# Changing a nanobody against a fungal chromo domain protein

The target is a chromo domain-containing protein from Agaricomycetes.

Target sequence: MRPPPDLFNGEEEYKVEVIVGHKTTQGGIRYQIKWKGYSSAENTWEPESALIPNAKEILQQYKKAKKLQ

Starting nanobody, numbered sequentially rather than by an antibody scheme: QVQLQESGGGSVQAGGSLKLSCAASGRTFSRLTIGWFRQAPGQDREFVATINARGNTNYADSVKGRFTISRDNAKNTGYLQMNSLKPEDTAVYYCAAVKSFFADSEEDFDYWGQGTQVTVSS

Here is the predicted structure of the unmutated complex.
Amino acid sequence: MRPPPDLFNGEEEYKVEVIVGHKTTQGGIRYQIKWKGYSSAENTWEPESALIPNAKEILQQYKKAKKLQ
Amino acid sequence: QVQLQESGGGSVQAGGSLKLSCAASGRTFSRLTIGWFRQAPGQDREFVATINARGNTNYADSVKGRFTISRDNAKNTGYLQMNSLKPEDTAVYYCAAVKSFFADSEEDFDYWGQGTQVTVSS
């Protein structure tokens, strides 16, 4: 079961500052996230679905810049 | 980079309890999401539970209310407390880890243990 987007939505500690990279995995593309208010040591690799509720514009601009579909 | 070692498996009567442990090597345990998956014979591996680096948990519907995932960052260890066990919980249980807050499927996880057998008899 996938949690609803509200774990990401409205929570200050899960606010995306910038996407710094990506990789392709067996489960799809994963994005390396720099989180607002946290150092780069706290960066994580997140699935696309985690970004759509509250970071969709950042995701779309990153995908456009990297020519991803 | 990260090695995971499960322990605590075994045989138990229906209605009983077991606590699984997942010992991790490495200094970055506190930044990992820990997950438990299980695989019964002839079935696909299925999600059981996760706990991310900030303490948020998720559970498969089939185990909610019976299983509790936890972690002790000082000991680099994750745990799965399994109560009210049923024969359908019989499976090999795998610990998994990844540097992600929102991982919830087996393909999201980078590091895997070798598994521990849990057998629940009626």

None of these binders was made or tested, so all structures and binding effects are predictions.

## 1. S100F

Problem: What does S100F, in the binder's CDR3 loop, do to the starting design?

Solution: Computed binding goes down sharply. The serine hydrogen-bonds to target E46 and the backbone of target W45, whereas the variant cannot be placed reliably on the target. Phenylalanine has no hydroxyl for these bonds, and its ring is probably too large for the site.

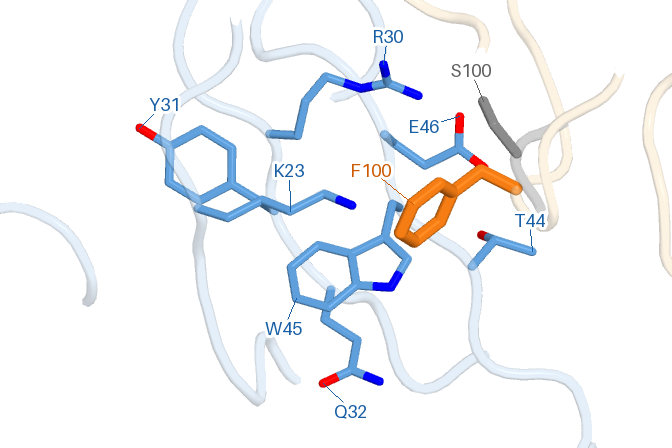
S100F laid onto the earlier design's pose, with the old side chain gray, the new one orange and target residues, including T44, W45 and E46, blue. Each close-up shows one of several predicted models, with close polar atoms joined by dashes; some don't hold up in repeat predictions, and the text doesn't count them.

## 2. N58I

Problem: How does N58I, in CDR2, compare with the starting design?

Solution: The two are about level by the score, and the change is not kept. Neither asparagine nor isoleucine holds a steady contact with the target. Binder F102 gains a contact with target W35, without evident benefit.

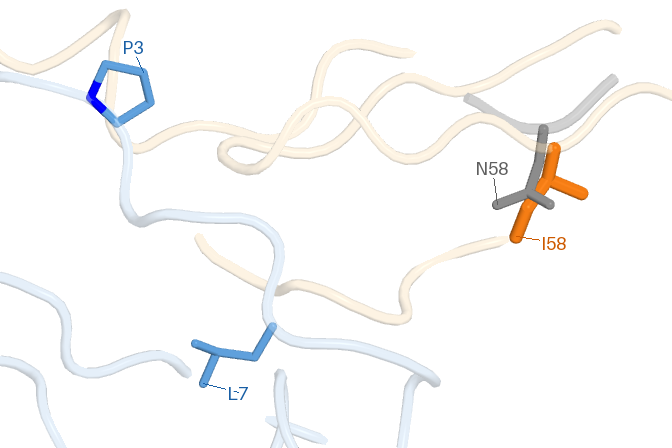
N58I with target P3 and L7.

## 3. Y59M

Problem: What follows from Y59M, one position further along CDR2?

Solution: It is predicted to strengthen binding, and this variant becomes the best design so far. Neither side chain engages the target steadily. Elsewhere, binder F102 comes to rest against target W35, while binder K99 loses its packing with target T44. The same F102 contact appeared with N58I and brought no gain, so the contacts leave this result unexplained.

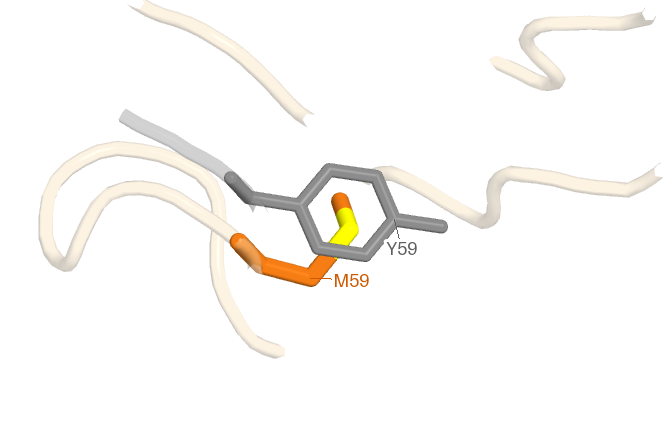
Y59M, with no target residue near enough to draw.

## 4. D108S

Problem: With M59 in place, what is the effect of D108S in CDR3?

Solution: The variant is inferior by the score, so the aspartate stays. Serine preserves the backbone hydrogen bond to target R30 but has no charge to sustain the salt bridge with it. That loss is a likely cause, although binder R31 also loses contact with target A41.

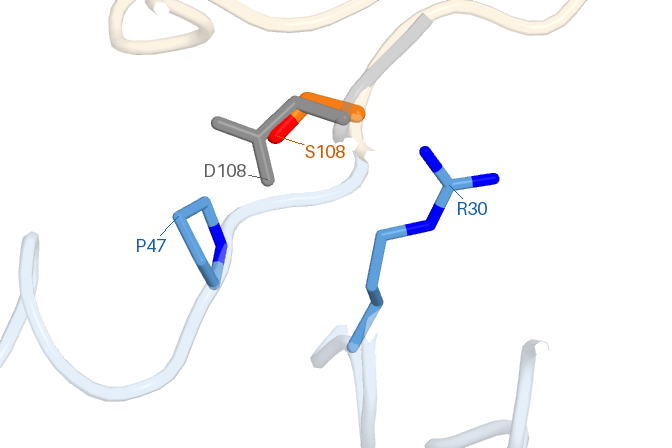
D108S with target R30 and P47.

## 5. R54N and N56I

Problem: What happens when CDR2 takes R54N and N56I together?

Solution: The pair is predicted to weaken binding greatly and is dropped. Binder R54 hydrogen-bonds to the backbone of target E13 and lies against target E13, Y14 and Y38, while binder N56 hydrogen-bonds to that same Y14. The variant has no dependable bound arrangement. Asparagine may be too short to replace arginine, and isoleucine's side chain cannot hydrogen-bond, but the two effects cannot be separated here.

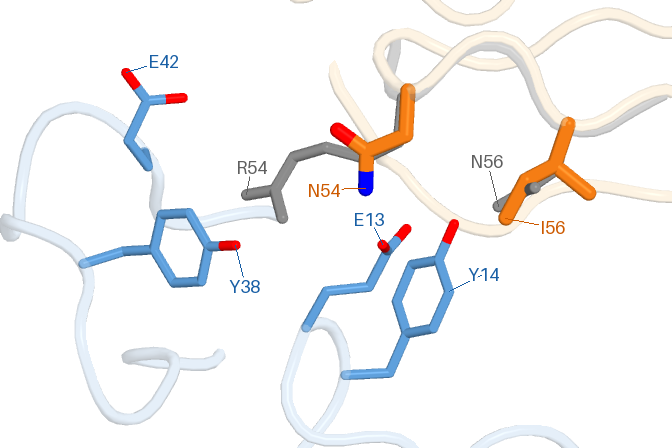
R54N and N56I laid onto the earlier design's pose, with target E13, Y14, Y38 and E42.

## 6. R31Y and D104L

Problem: How does the design respond to R31Y in CDR1 combined with D104L in CDR3?

Solution: Computed binding goes up, and both changes join M59 in the best design so far. The arginine touched target A41 and formed a salt bridge with target E42; the tyrosine instead lies against E42. Binder position 104 has no lasting target contact before or after. Meanwhile, the salt bridge to target R30 passes from binder D108 to binder D110. Neither change is tried alone, so the credit belongs to the pair.

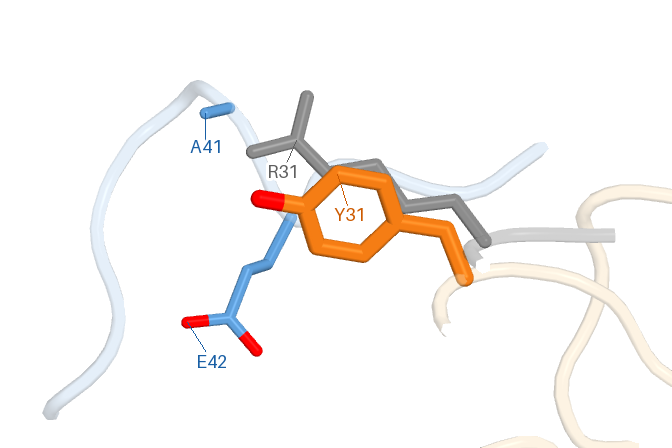
R31Y with target A41 and E42.

## 7. Y31M and A103S

Problem: What comes of pairing Y31M in CDR1 with A103S in CDR3?

Solution: By the score, this variant is far inferior, and neither change is kept. Methionine still lies against target E42, and the serine grazes target R30, E46 and P47, where alanine had no steady partner. Binder R54 loses its hydrogen bond and packing with target E13, and binder E107 loses its backbone hydrogen bond to target R30. These scattered losses suggest a shift in how the nanobody sits, which either change could cause.

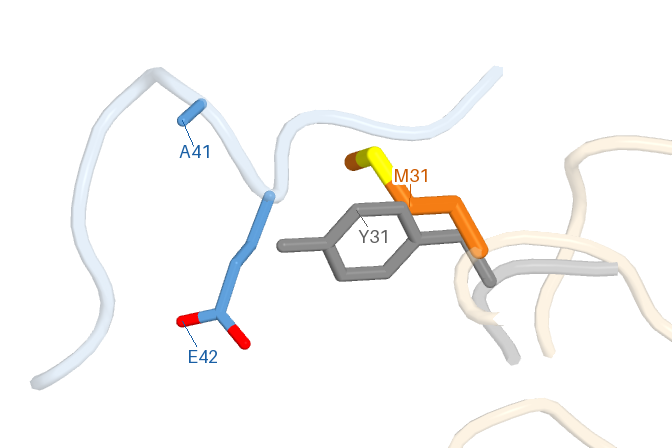
Y31M with target A41 and E42.

## 8. F101Y

Problem: F101Y adds a hydroxyl to an aromatic ring in CDR3. What is the result?

Solution: The variant is superior by the score and becomes the best design so far. Like phenylalanine, tyrosine nestles against target Y14, W35 and T44 and makes a backbone hydrogen bond to target E46. The ring thus keeps its aromatic neighbours. The hydroxyl may suit the polar edge of this site, but no new contact confirms that.

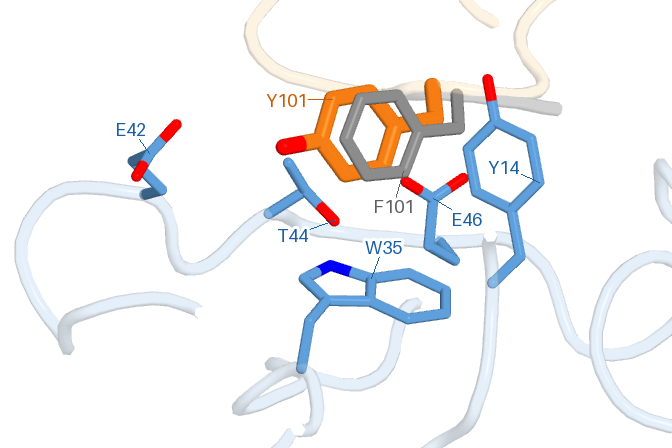
F101Y with target Y14, W35, E42, T44 and E46.

## 9. Y101V

Problem: What does Y101V, which puts a branched aliphatic side chain there, do?

Solution: A large weakening of binding is predicted, so tyrosine stays. With valine, the model finds no trustworthy placement for the nanobody. Although hydrophobic, valine probably lacks the reach and flat surface with which the ring meets target Y14, W35 and T44.

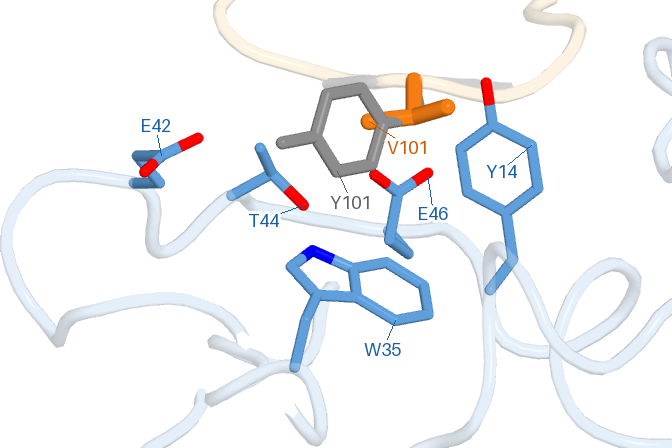
Y101V with target Y14, W35, E42, T44 and E46.

## 10. S100T

Problem: How does S100T, which keeps the hydroxyl and adds a methyl group, fare in CDR3?

Solution: Computed binding falls steeply, and serine is retained. Threonine could in principle make the same hydrogen bonds to target W45 and E46, yet the variant's position on the target is uncertain. Together with S100F, this suggests a site with little room for anything larger than serine.

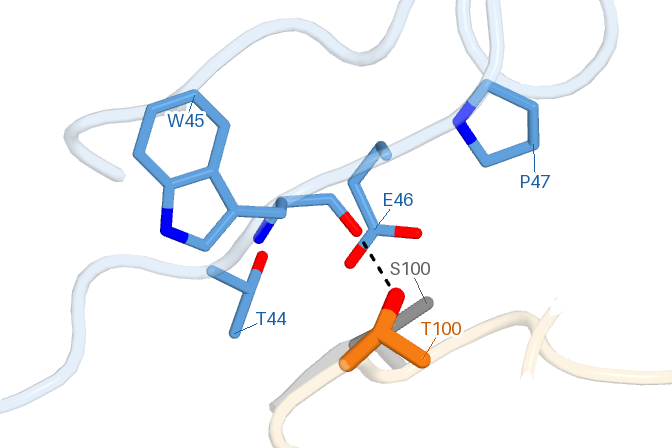
S100T with target T44, W45, E46 and P47.

## 11. Y101G

Problem: What happens when Y101G removes this CDR3 side chain altogether?

Solution: The score puts the variant far below the best design so far, and no reliable complex emerges. Glycine offers no side chain to target Y14, W35 and T44, and it may also loosen the loop. As with valine, the result points to a need for an aromatic ring.

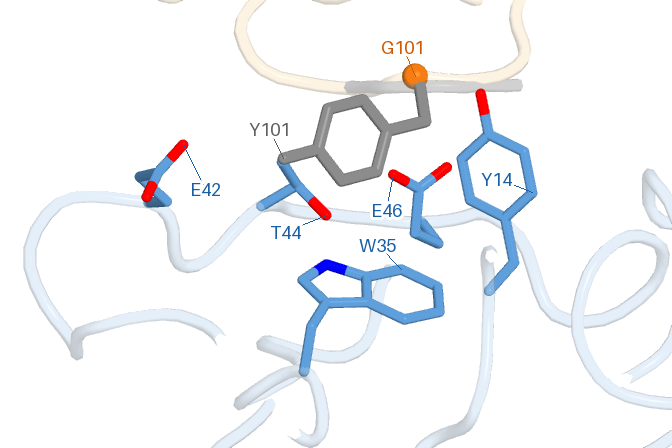
Y101G laid onto the earlier design's pose, with target Y14, W35, E42, T44 and E46.

## 12. N58D and S105T

Problem: What is the combined effect of N58D in CDR2 and S105T in CDR3?

Solution: They are predicted to weaken binding substantially, and both are discarded. Unlike the asparagine, the aspartate reaches target R2 and forms a salt bridge, while binder position 105 remains without a steady partner. Binder L104 also meets target R2, and binder F102 meets target P5. These gains do not explain the decline, but they show that added contacts need not improve a design.

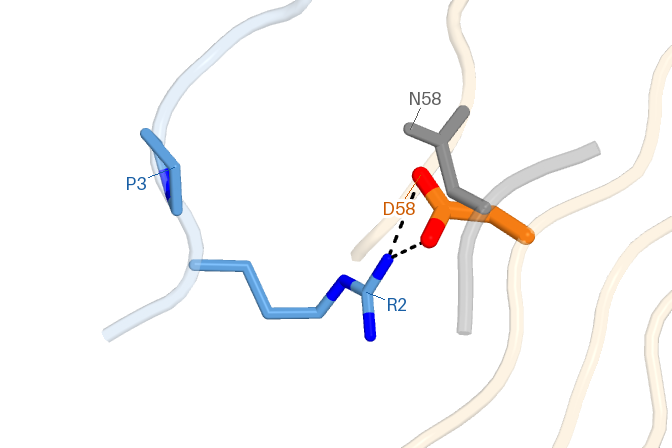
N58D with target R2 and P3.

## 13. K99Y

Problem: How does K99Y, in CDR3, compare with the best design so far?

Solution: It is much inferior by the score and is not adopted. The lysine hydrogen-bonds to the backbone of target A41 and N43. Tyrosine loses those bonds and keeps only the backbone-to-backbone bond with target W45. Lysine's flexible chain and terminal amine probably reach backbone carbonyls that a rigid ring cannot.

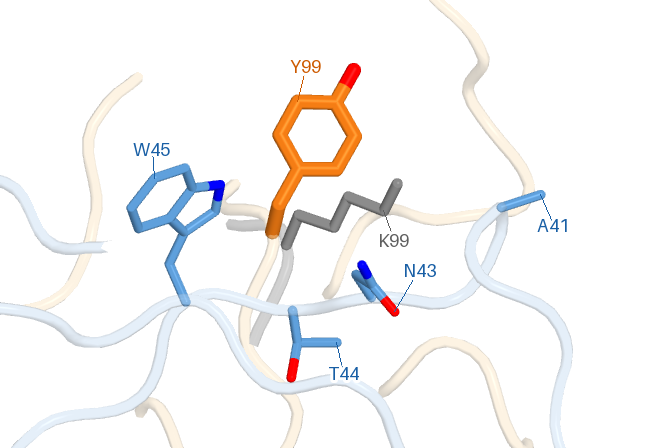
K99Y with target A41, N43, T44 and W45.

## 14. D108V

Problem: What does D108V do to the design, with valine replacing an acid in CDR3?

Solution: Computed binding drops a long way, so aspartate remains. By this stage its only steady contact is a backbone hydrogen bond to target R30, yet the valine variant cannot be positioned with confidence. Since serine was also unfavorable, aspartate may help through its charge near that arginine or by supporting the loop's shape.

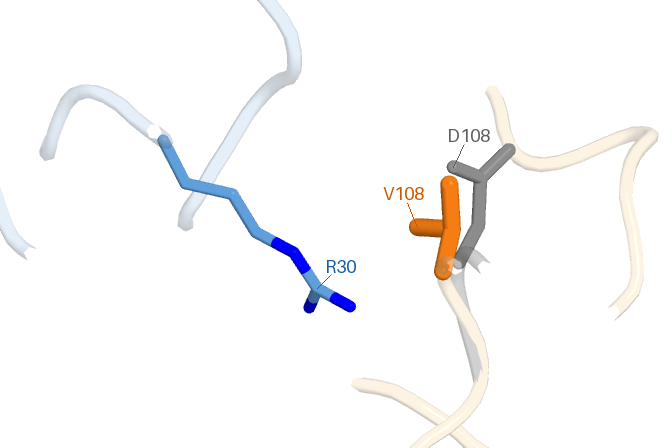
D108V laid onto the earlier design's pose, with target R30.

## 15. Y31G

Problem: What is the outcome of Y31G in CDR1?

Solution: The change is predicted to weaken binding, and tyrosine is kept. Its ring rests against target A41 and E42, whereas glycine makes no lasting contact. Binder K99 also loses its hydrogen bond to the backbone of target N43, so the tyrosine may help steady this part of the interface.

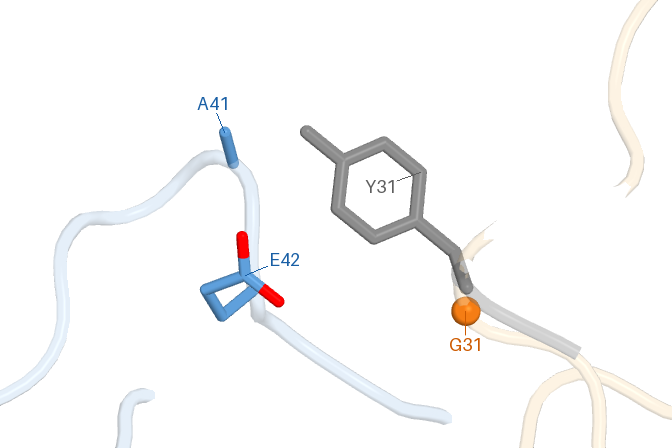
Y31G with target A41 and E42.

## 16. K99F

Problem: How does the design fare with K99F, which places a nonpolar ring in CDR3?

Solution: Computed binding goes down markedly, and lysine stays. The main-chain hydrogen bond with target W45 survives, but the bonds to the backbone of target A41 and N43 disappear. This matches K99Y and supports the inference that the lysine's amine matters.

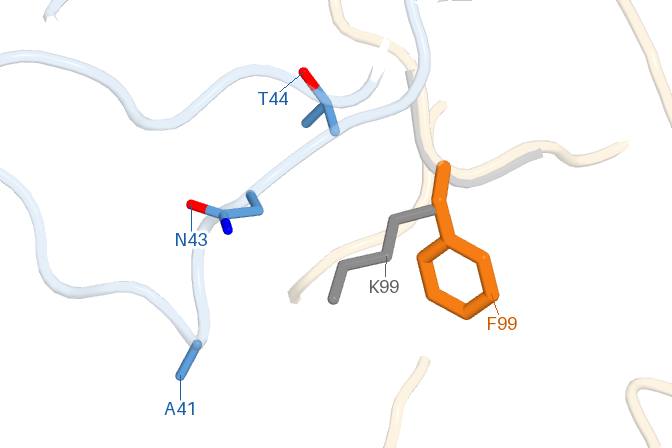
K99F with target A41, N43 and T44.

## 17. R54P

Problem: What results from R54P in CDR2?

Solution: The variant is far inferior by the score and is set aside. It yields no convincing bound structure. Proline probably cannot replace arginine's hydrogen bond to the backbone of target E13 or its long contact surface along target E13, Y14 and Y38. It may also distort the loop.

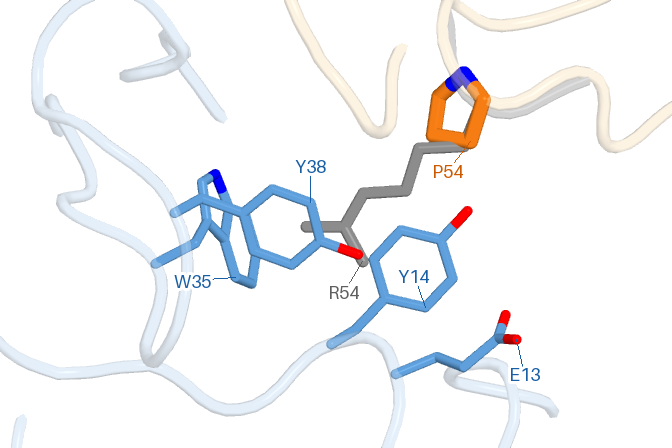
R54P laid onto the earlier design's pose, with target E13, Y14, W35 and Y38.

## What the target wants from a binder

The best design overall carries R31Y, Y59M, F101Y and D104L. It is far superior to the start by the score, and its interface is predicted with moderate confidence.

Final sequence: QVQLQESGGGSVQAGGSLKLSCAASGRTFSYLTIGWFRQAPGQDREFVATINARGNTNMADSVKGRFTISRDNAKNTGYLQMNSLKPEDTAVYYCAAVKSYFALSEEDFDYWGQGTQVTVSS

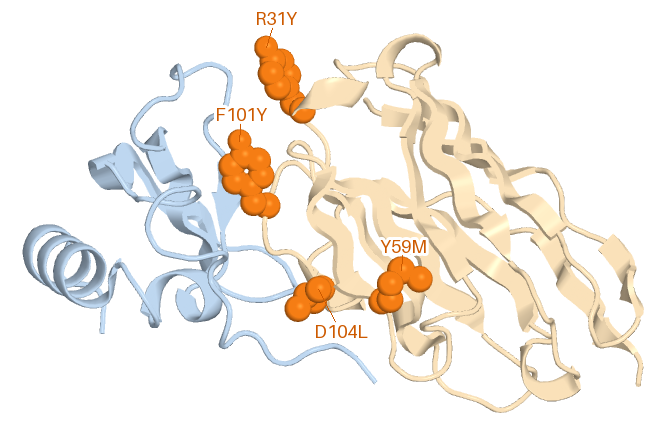
The whole final complex, with the target pale blue, the binder pale orange and the side chains that differ from the start as orange spheres.

The predictions favor an interface built around binder positions 99 to 102 in CDR3. Lysine at 99 reaches the backbone of target A41 and N43, and a small serine at 100 bonds to target W45 and E46. Position 101 calls for an aromatic ring against target Y14, W35 and T44, with tyrosine preferred to phenylalanine. Binder F102, never varied, adds a ring against target Y14, W35, E46 and A50.

Around this core, the favored binder keeps R54 along target E13, Y14 and Y38, with its own N52 and N56 hydrogen-bonding to target Y14. It also places Y31 against target A41 and E42, and the acidic D108 and D110 near target R30. Binder M59 and L104 are retained without a clear contact role.

The predictions argue against enlarging binder S100, removing the ring at 101, putting a ring at 99, placing proline at 54 or glycine at 31, and trading the acid at 108 for serine or valine. They favor preserving these close fits, and give no sign that extra contacts near the target's N-terminus are enough to improve a design.